# Reshaping an antibody against a Cytophagia glyoxalase

The starting design is an antibody Fv, a pair of heavy and light variable domains, set against a glyoxalase from Cytophagia. Nothing here is measured in the lab: every structure and outcome is a computed prediction.

Target sequence: MQNTLETSPAEQIQNELLRPILKSQNGLILALFRHYLTKHKFNFARSSPEDQSVFIDHTLKKDQKFKNLMIGIIVGHFSAAQWQRYAPHEEELNRRIATMLIKRIDSQKAQLMG

Starting design: VH: QVQLVQSGAEVKKPGSSVKVSCKASGGTFSNSATSWVRQAPGQGLEWMGWIFPAIRAINYAQKFQGRVIITADESSNTAYMELNSLKSEDTAVYYCAKRSQYEVTEKERMSLFSFDIWGQGTMVTVSS VL: DIVLTQTPLSLPVSLGDQASISCRSSQSVLDSDDYNSLHWYLQKPGQSPKLLIYKVSNRFSGVPDRFSGSGSGTDFTLKISRVEAEDLGVYFCSQPQGYLTLTFGAGTKLELK

Predicted starting complex, target first:
Amino acid sequence: MQNTLETSPAEQIQNELLRPILKSQNGLILALFRHYLTKHKFNFARSSPEDQSVFIDHTLKKDQKFKNLMIGIIVGHFSAAQWQRYAPHEEELNRRIATMLIKRIDSQKAQLMG
Amino acid sequence: QVQLVQSGAEVKKPGSSVKVSCKASGGTFSNSATSWVRQAPGQGLEWMGWIFPAIRAINYAQKFQGRVIITADESSNTAYMELNSLKSEDTAVYYCAKRSQYEVTEKERMSLFSFDIWGQGTMVTVSS
Amino acid sequence: DIVLTQTPLSLPVSLGDQASISCRSSQSVLDSDDYNSLHWYLQKPGQSPKLLIYKVSNRFSGVPDRFSGSGSGTDFTLKISRVEAEDLGVYFCSQPQGYLTLTFGAGTKLELK
């Protein structure tokens, strides 16, 4: 028999808390990113899909103000108990949130074209 | 149809700096990435970094971090590469290169690092 | 960092020969994002490099069909079915790691015997 693989606390929190919240907030996530696009020189609509992906990835990794806003939307759905689970793993979980946001926005690039 | 035209050859002493320019014509400059690649005599190609002005993004190869500064002047469609603390090992031809920003068809699927547009190269010689 | 190992470093040929150049990567080309794909360039004497093949097997516009690219995982090959004089020069493979960094192989010099 195979050994049962034990998921890390961060992976458990990701699957139990983060994924459902990201799903439920999909519309807001896209609306905020669309608004963000209106403030920037980058011509998202007329750029190649690869350049669009570079922009999405760069924004959510390097624009700290926007990154923190987006993470805040996800974390804002936690109960106090859920916050207590999250807090010891905050640095790792914030990286996971950013990665999931990038993938979610990138997979829906067509909806950002207007 | 996009062309990249670089500044002329330079001879430099060790310890000094060089700044090479790369002017884009016939295309969009700010909404695409421009890379710098060098080639020492008789040697291979070495990527140094890129700049994507519209995104305000810059990335450097780890080997050059702290010695290279890549900048862009969007009003003149010109990218610059400055290399500091020159050594004889920095003697090379320096190229700017980029992927075509267009078009809808085959190029829409080209990689960011598939460089189909190259400058003519700038020879930088570092000698005492 | 990705390491690309090209073999051979020098490939002497006669015109009309088939030529085969290998590029082996320390990191697999498996990313669904297409950032970590493999490209081929030719640099003729005194010229800037020119793109031949992008994303393993796609010939760039204007590249003759005697050039073909293949491979997967860590092993990649450029073939020239019938070498012509204009094909002489140095061939480089390249592989990015995401959009952040790019590595070139050391080059393979295709030259007359």

Numbering runs sequentially along each chain, without an antibody scheme. Binder residues are labelled heavy or light, and unlabelled residues belong to the target.

The Fv sits over a loop and the helix that follows it. Heavy N31 hydrogen-bonds to S47 and the backbone of N43, while heavy F52, A54, I55 and A57 cover a patch around F42, F55 and H58. Heavy R99 forms a salt bridge with D51, and heavy E74 with K41. Heavy L112 and light Y35 meet E50, and light Y99 lies against V54 and D57.

Mutant 1. Heavy N31Q and V104E bring a predicted gain and are carried forward. Glutamine reaches one carbon farther than asparagine, and heavy Q31 trades the hydrogen bond to S47 for one to the K41 backbone while holding on to F42 and N43. Heavy E104, like the valine before it, makes no lasting contact. The longer reach is a plausible cause, though the two mutations are not separated.

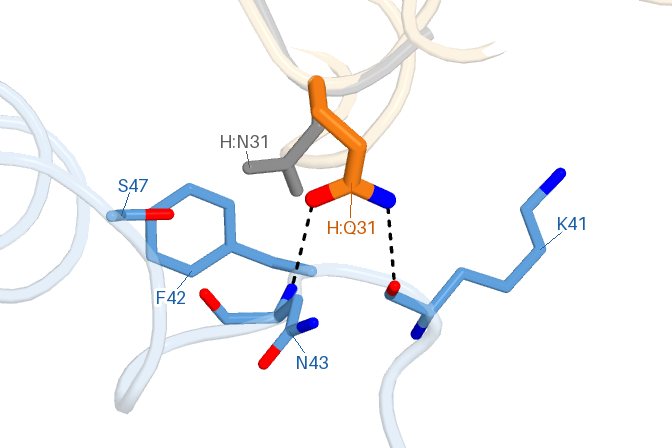
Heavy N31Q beside target K41, F42, N43 and S47, with the old side chain gray, the new one orange and the target's residues blue. Here and below, any dashes link polar atoms that lie close in one sampled model; the text goes by what most predictions agree on, which may be fewer bonds.

Mutant 2. Heavy S111G with light D34G, Y35N and Y99K gives a predicted loss. Light N35 gives up the tyrosine's contact with E50 and S53, and light K99 meets S53 instead of V54 and D57. The heavy G111 backbone bonds to E50, but heavy R99 and L112 lose their polar links to it. Removing two aromatic rings and loosening the hold on E50 could both contribute.

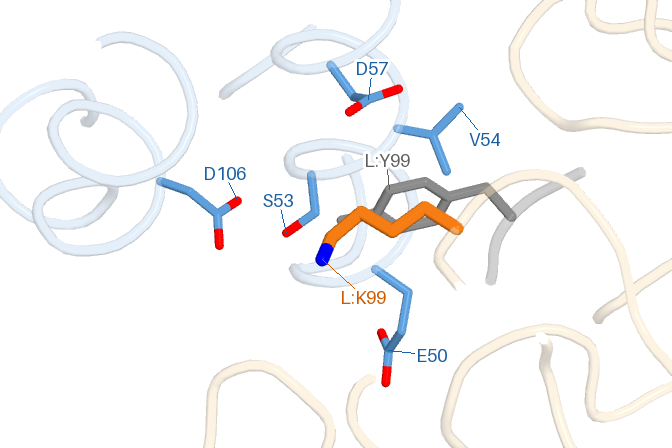
Light Y99K with target E50, S53, V54, D57 and D106.

Mutant 3. Heavy L112Y, F113Y and S114G plus light N36T yield a predicted gain, making this the best design so far. The pose shifts. Heavy Y113 now rests against P49 and E50, and the backbone hydrogen bond to E50 passes from heavy 112, which now just skims the target, to heavy G114. Having no side chain, glycine may let CDR-H3 draw close enough to make that bond. Light T36 stays clear of the target.

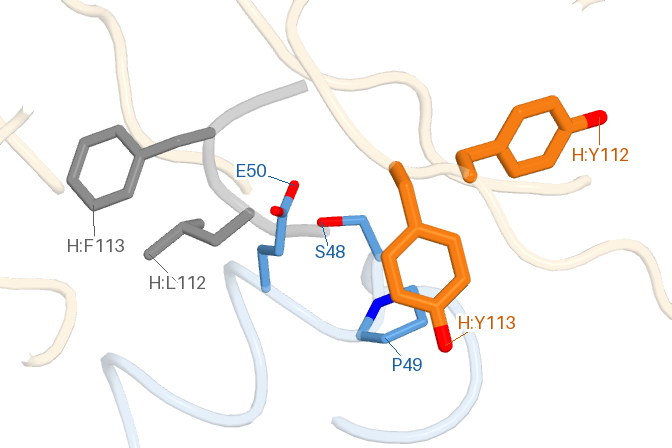
Heavy L112Y and F113Y near target S48, P49 and E50, with the old binder laid onto the new pose.

Mutant 4. With heavy S32F and G114Q, the predicted loss is large. The complex can no longer be placed reliably, so there are no new contacts to interpret. Both mutations enlarge small residues, one beside D51 and one bonded to E50, so crowding is a reasonable guess.

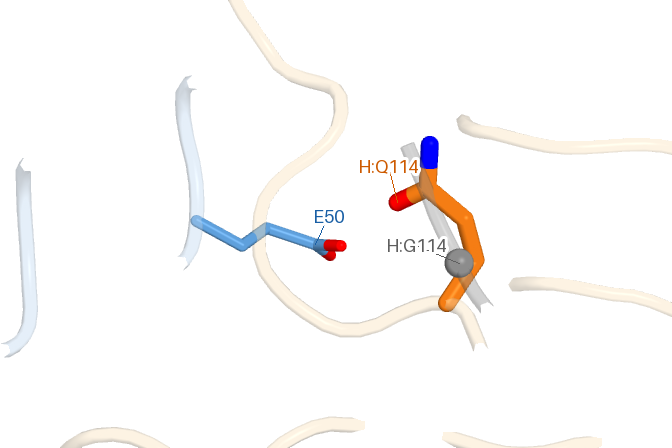
Heavy G114Q near target E50, with the mutant laid onto the earlier design's pose.

Mutant 5. Heavy A54L and light Q97K produce a predicted gain, and both stay. Alanine only grazes F42 in this pose, whereas leucine is long enough to settle against the ring, a natural hydrophobic pairing. Light 97 is out of contact before and after, so the leucine offers the more visible explanation, although it is not tested alone.

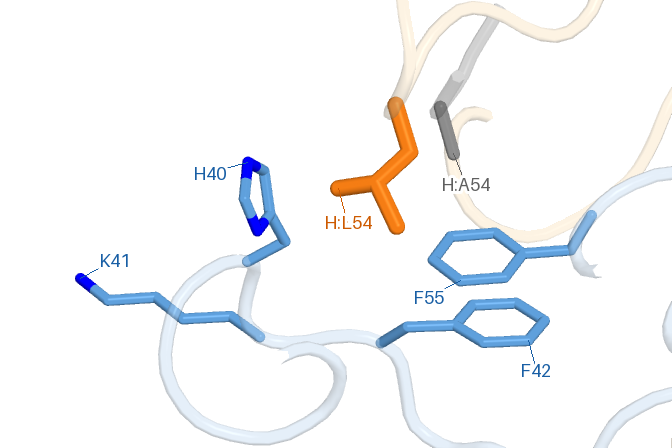
Heavy A54L among target H40, K41, F42 and F55.

Mutant 6. Heavy E104V, Y112K, Y113F and G114S lead to a large predicted loss. In a shifted pose, heavy K112 bonds to E50 through its backbone and pairs with D51, but heavy R99 loses its salt bridges to both acids. Heavy F113 slips off P49, while heavy S114 and V104 lose touch with the target. The new charge pair appears to displace a better arrangement.

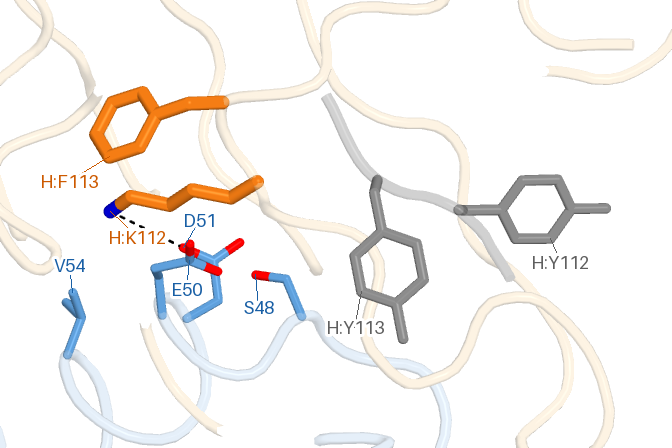
Heavy Y112K and Y113F near target S48, E50, D51 and V54, with the old binder laid onto the new pose.

Mutant 7. Combining heavy M110K and S111K with light Y35Q gives a predicted gain and a new best design so far. Where serine made no contact, heavy K111 lies along P49 and hydrogen-bonds to the backbones of A45 and S47. Lysine suits this spot, with a long carbon chain for the proline and an amine for backbone oxygens. Heavy K110 and light Q35 stay off the target, but light S32 gains hydrogen bonds to D106, which may also help.

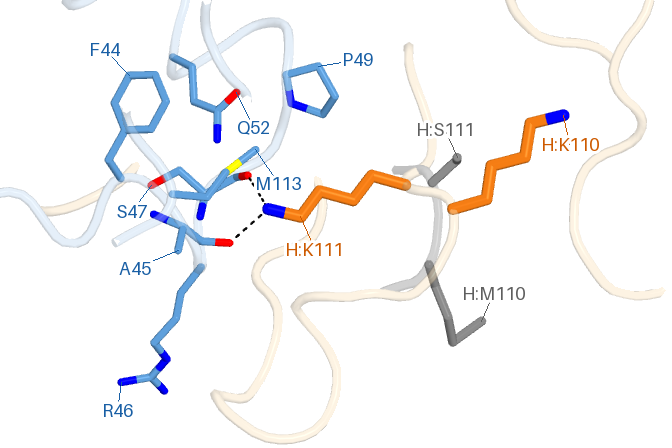
Heavy S111K and M110K with target A45, R46, S47 and P49.

Mutant 8. Heavy K111T and G114K cause a large predicted loss. Threonine keeps none of the lysine's contacts, presumably because it is too short, and heavy K114 drops the backbone bond to E50 without forming a salt bridge. Elsewhere, heavy E103 loses its salt bridge to R46 and light S32 its bonds to D106. A positive charge near an acid is no guarantee that they will pair.

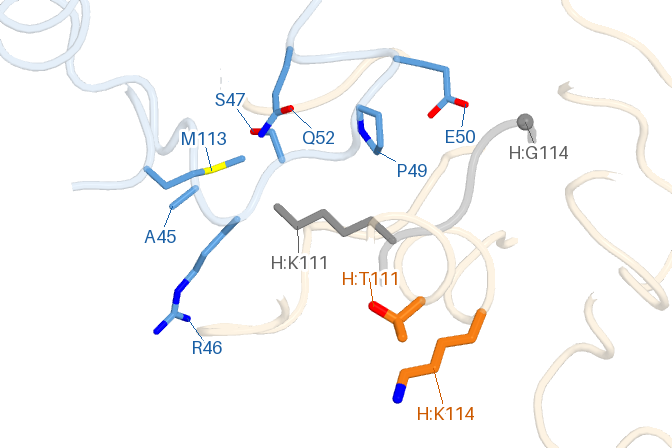
Heavy K111T and G114K near target A45, S47, P49 and E50.

Mutant 9. For heavy G114S and light Y99F, the result is a large predicted loss. Light F99 keeps the contacts with S53 and V54 and adds D57. Heavy S114, however, only brushes E50, and heavy K111 loses its hydrogen bonds. Even a small side chain at heavy 114 may disturb the loop, though the missing tyrosine hydroxyl cannot be ruled out.

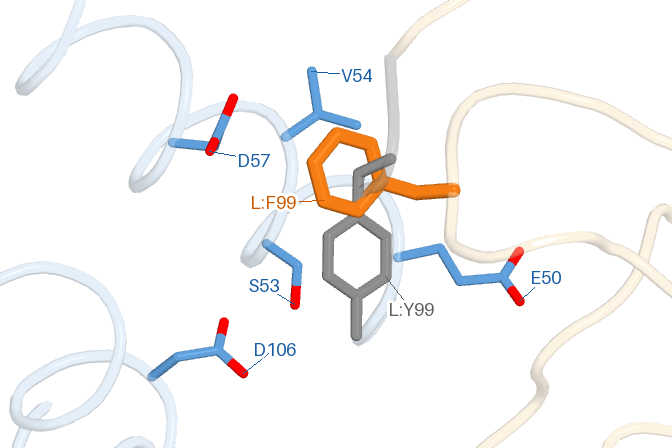
Light Y99F with target E50, S53, V54, D57 and D106.

Mutant 10. Heavy S32R and R99F, together with light S32R and L100G, come out as a large predicted loss. Heavy F99 still touches E50 but, being uncharged, cannot form the arginine's salt bridges to E50 and D51. Light R32 pairs with D106 at the price of sitting near the positive K103. Heavy Y102 also loses its hydrogen bonds to R46. Heavy R32 and light G100 remain marginal contacts, so poorer charge matching is a likely contributor.

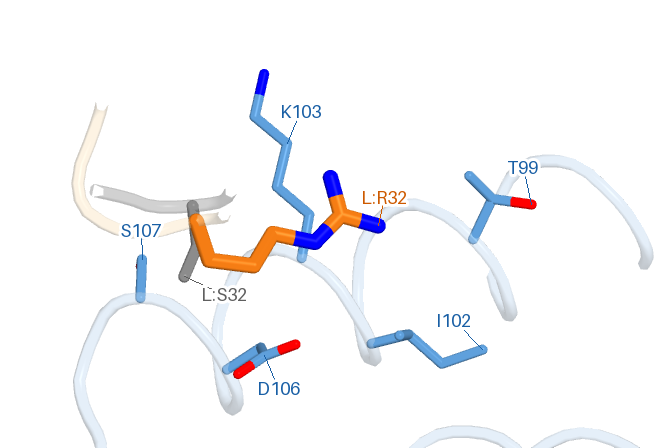
Light S32R beside target K103, D106 and S107.

Mutant 11. Heavy A33S, R99K, Y102W and E104V result in a large predicted loss. Heavy S33 gains hydrogen bonds to D51, but heavy K99 pairs only with E50, where arginine's broader charged group spans both acids. Heavy W102 keeps the backbone pairing with R46 yet leans on P49 instead of R46 and S47. Heavy 104 stays peripheral. Conserving charge and aromatic character is apparently not enough here.

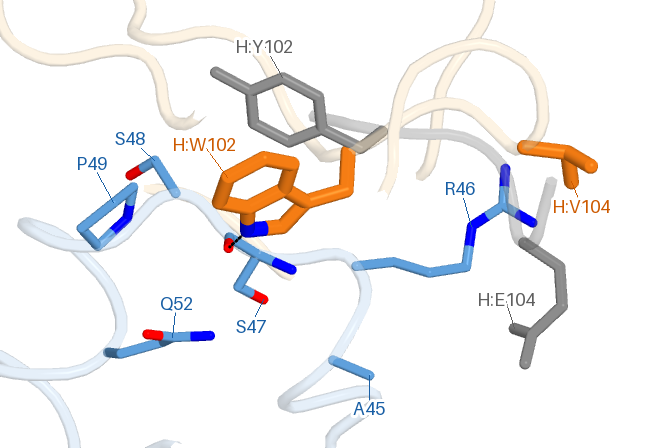
Heavy Y102W and E104V near target R46, S47, S48 and P49.

Mutant 12. Heavy F52E and L54V bring a large predicted loss, and no dependable pose emerges. The heavy F52 ring had been nestled among F42, D51, V54 and F55. Glutamate there would put a negative charge in a mostly hydrophobic patch next to another acid, while valine would shorten the reach to F42. Either could undermine the fit.

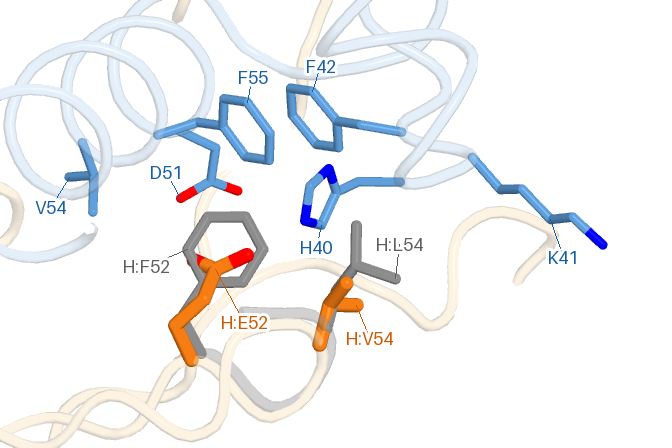
Heavy F52E and L54V near target F42, D51, V54 and F55, with the mutant laid onto the earlier design's pose.

Mutant 13. Changing heavy S100T, Q101W and K111L along with light Y99S gives a large predicted loss. Heavy L111 still covers P49 but has no amine to bond with A45 and S47. Heavy W101 moves against R46 and S47, perhaps crowding heavy Y102, which loses its hold on R46. Heavy T100 and light S99 keep their predecessors' partners, so the lost hydrogen bonds look more important.

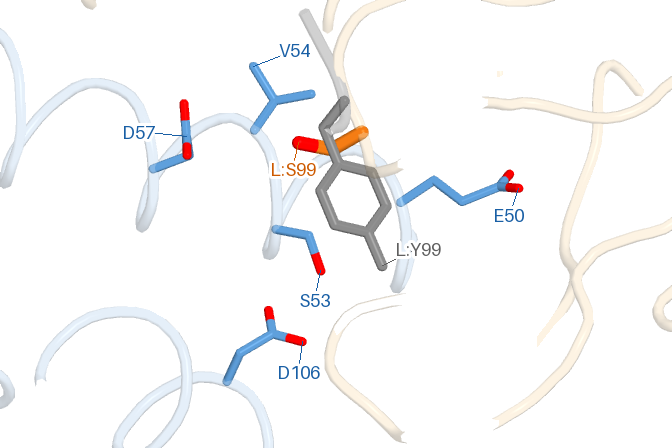
Light Y99S with target E50, S53, V54, D57 and D106.

Mutant 14. Heavy E104P with light D34G and Y99K leaves the prediction essentially unchanged, and the mutations are not kept. Heavy P104 sits closer against R46, and light G34 remains out of contact. Light K99 retains S53 and V54 and adds a salt bridge to D106, while light S32 loses some of its grip there, so the effects may cancel. Both light mutations also appear in mutant 2, suggesting that their effect depends on context or that its loss has other causes.

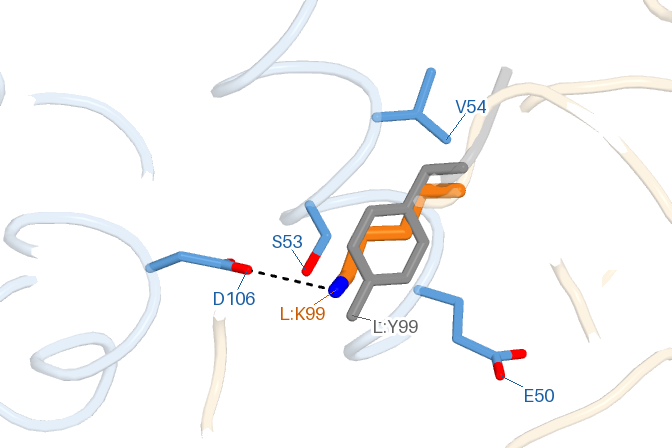
Light Y99K with target E50, S53, V54 and D106.

Mutant 15. Heavy Q31N and E103L give a predicted loss. The shorter asparagine keeps F42 and N43 but no longer bonds to the K41 backbone, consistent with mutant 1. Leucine cannot replace the salt bridge between heavy E103 and R46. Both lost interactions probably contribute.

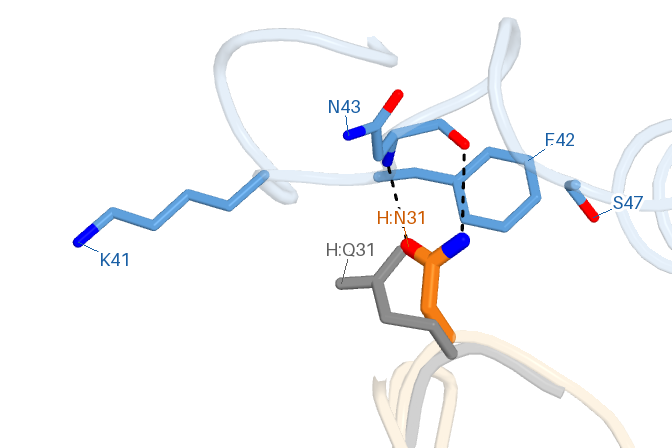
Heavy Q31N beside target K41, F42, N43 and S47.

The best design overall is mutant 7, a large predicted gain over the start, with a confidently modelled interface. It carries heavy N31Q, A54L, V104E, M110K, S111K, L112Y, F113Y and S114G, and light Y35Q, N36T and Q97K.

Final design: VH: QVQLVQSGAEVKKPGSSVKVSCKASGGTFSQSATSWVRQAPGQGLEWMGWIFPLIRAINYAQKFQGRVIITADESSNTAYMELNSLKSEDTAVYYCAKRSQYEETEKERKKYYGFDIWGQGTMVTVSS VL: DIVLTQTPLSLPVSLGDQASISCRSSQSVLDSDDQTSLHWYLQKPGQSPKLLIYKVSNRFSGVPDRFSGSGSGTDFTLKISRVEAEDLGVYFCSQPKGYLTLTFGAGTKLELK

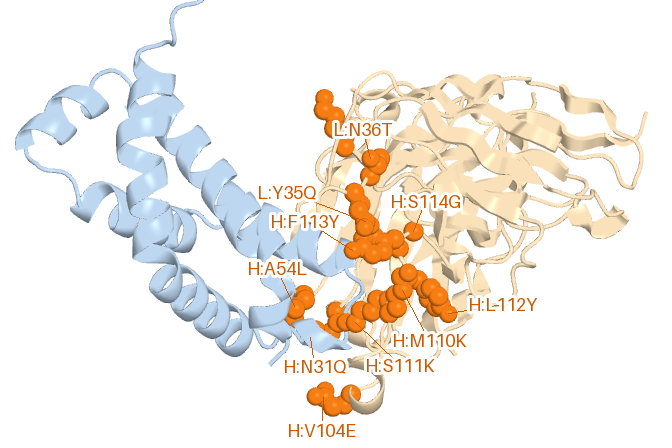
The final complex, with the target pale blue, the binder pale orange and side chains that differ from the start as orange spheres.

So what does this target want? Because mutations always come in groups, each position's role is an inference. The predictions favor hydrophobic cover over F42, V54 and F55, supplied by heavy W50, F52, L54 and I55. They also favor polar groups placed to meet the target's exposed backbone: glutamine at heavy 31 for K41 and N43, and lysine at heavy 111 for A45 and S47. R46 is best served by the backbone of heavy Y102 and an acid at heavy 103.

At the acidic pair E50 and D51, the predictions favor arginine at heavy 99. E50 is further enclosed by heavy Y113, light H39 and the backbone of heavy G114. Nearby, the small, polar light S32 suits D106, while light 99 and heavy 104 seem to allow some variation.

The things to avoid are a side chain at heavy 114, which accompanies a large predicted loss whenever it replaces glycine, an acid at heavy 52, and a residue at heavy 111 that cannot reach and bond to the backbone. Above all, the predictions discourage buying a new contact at the expense of the established ones around R46, E50 and D51.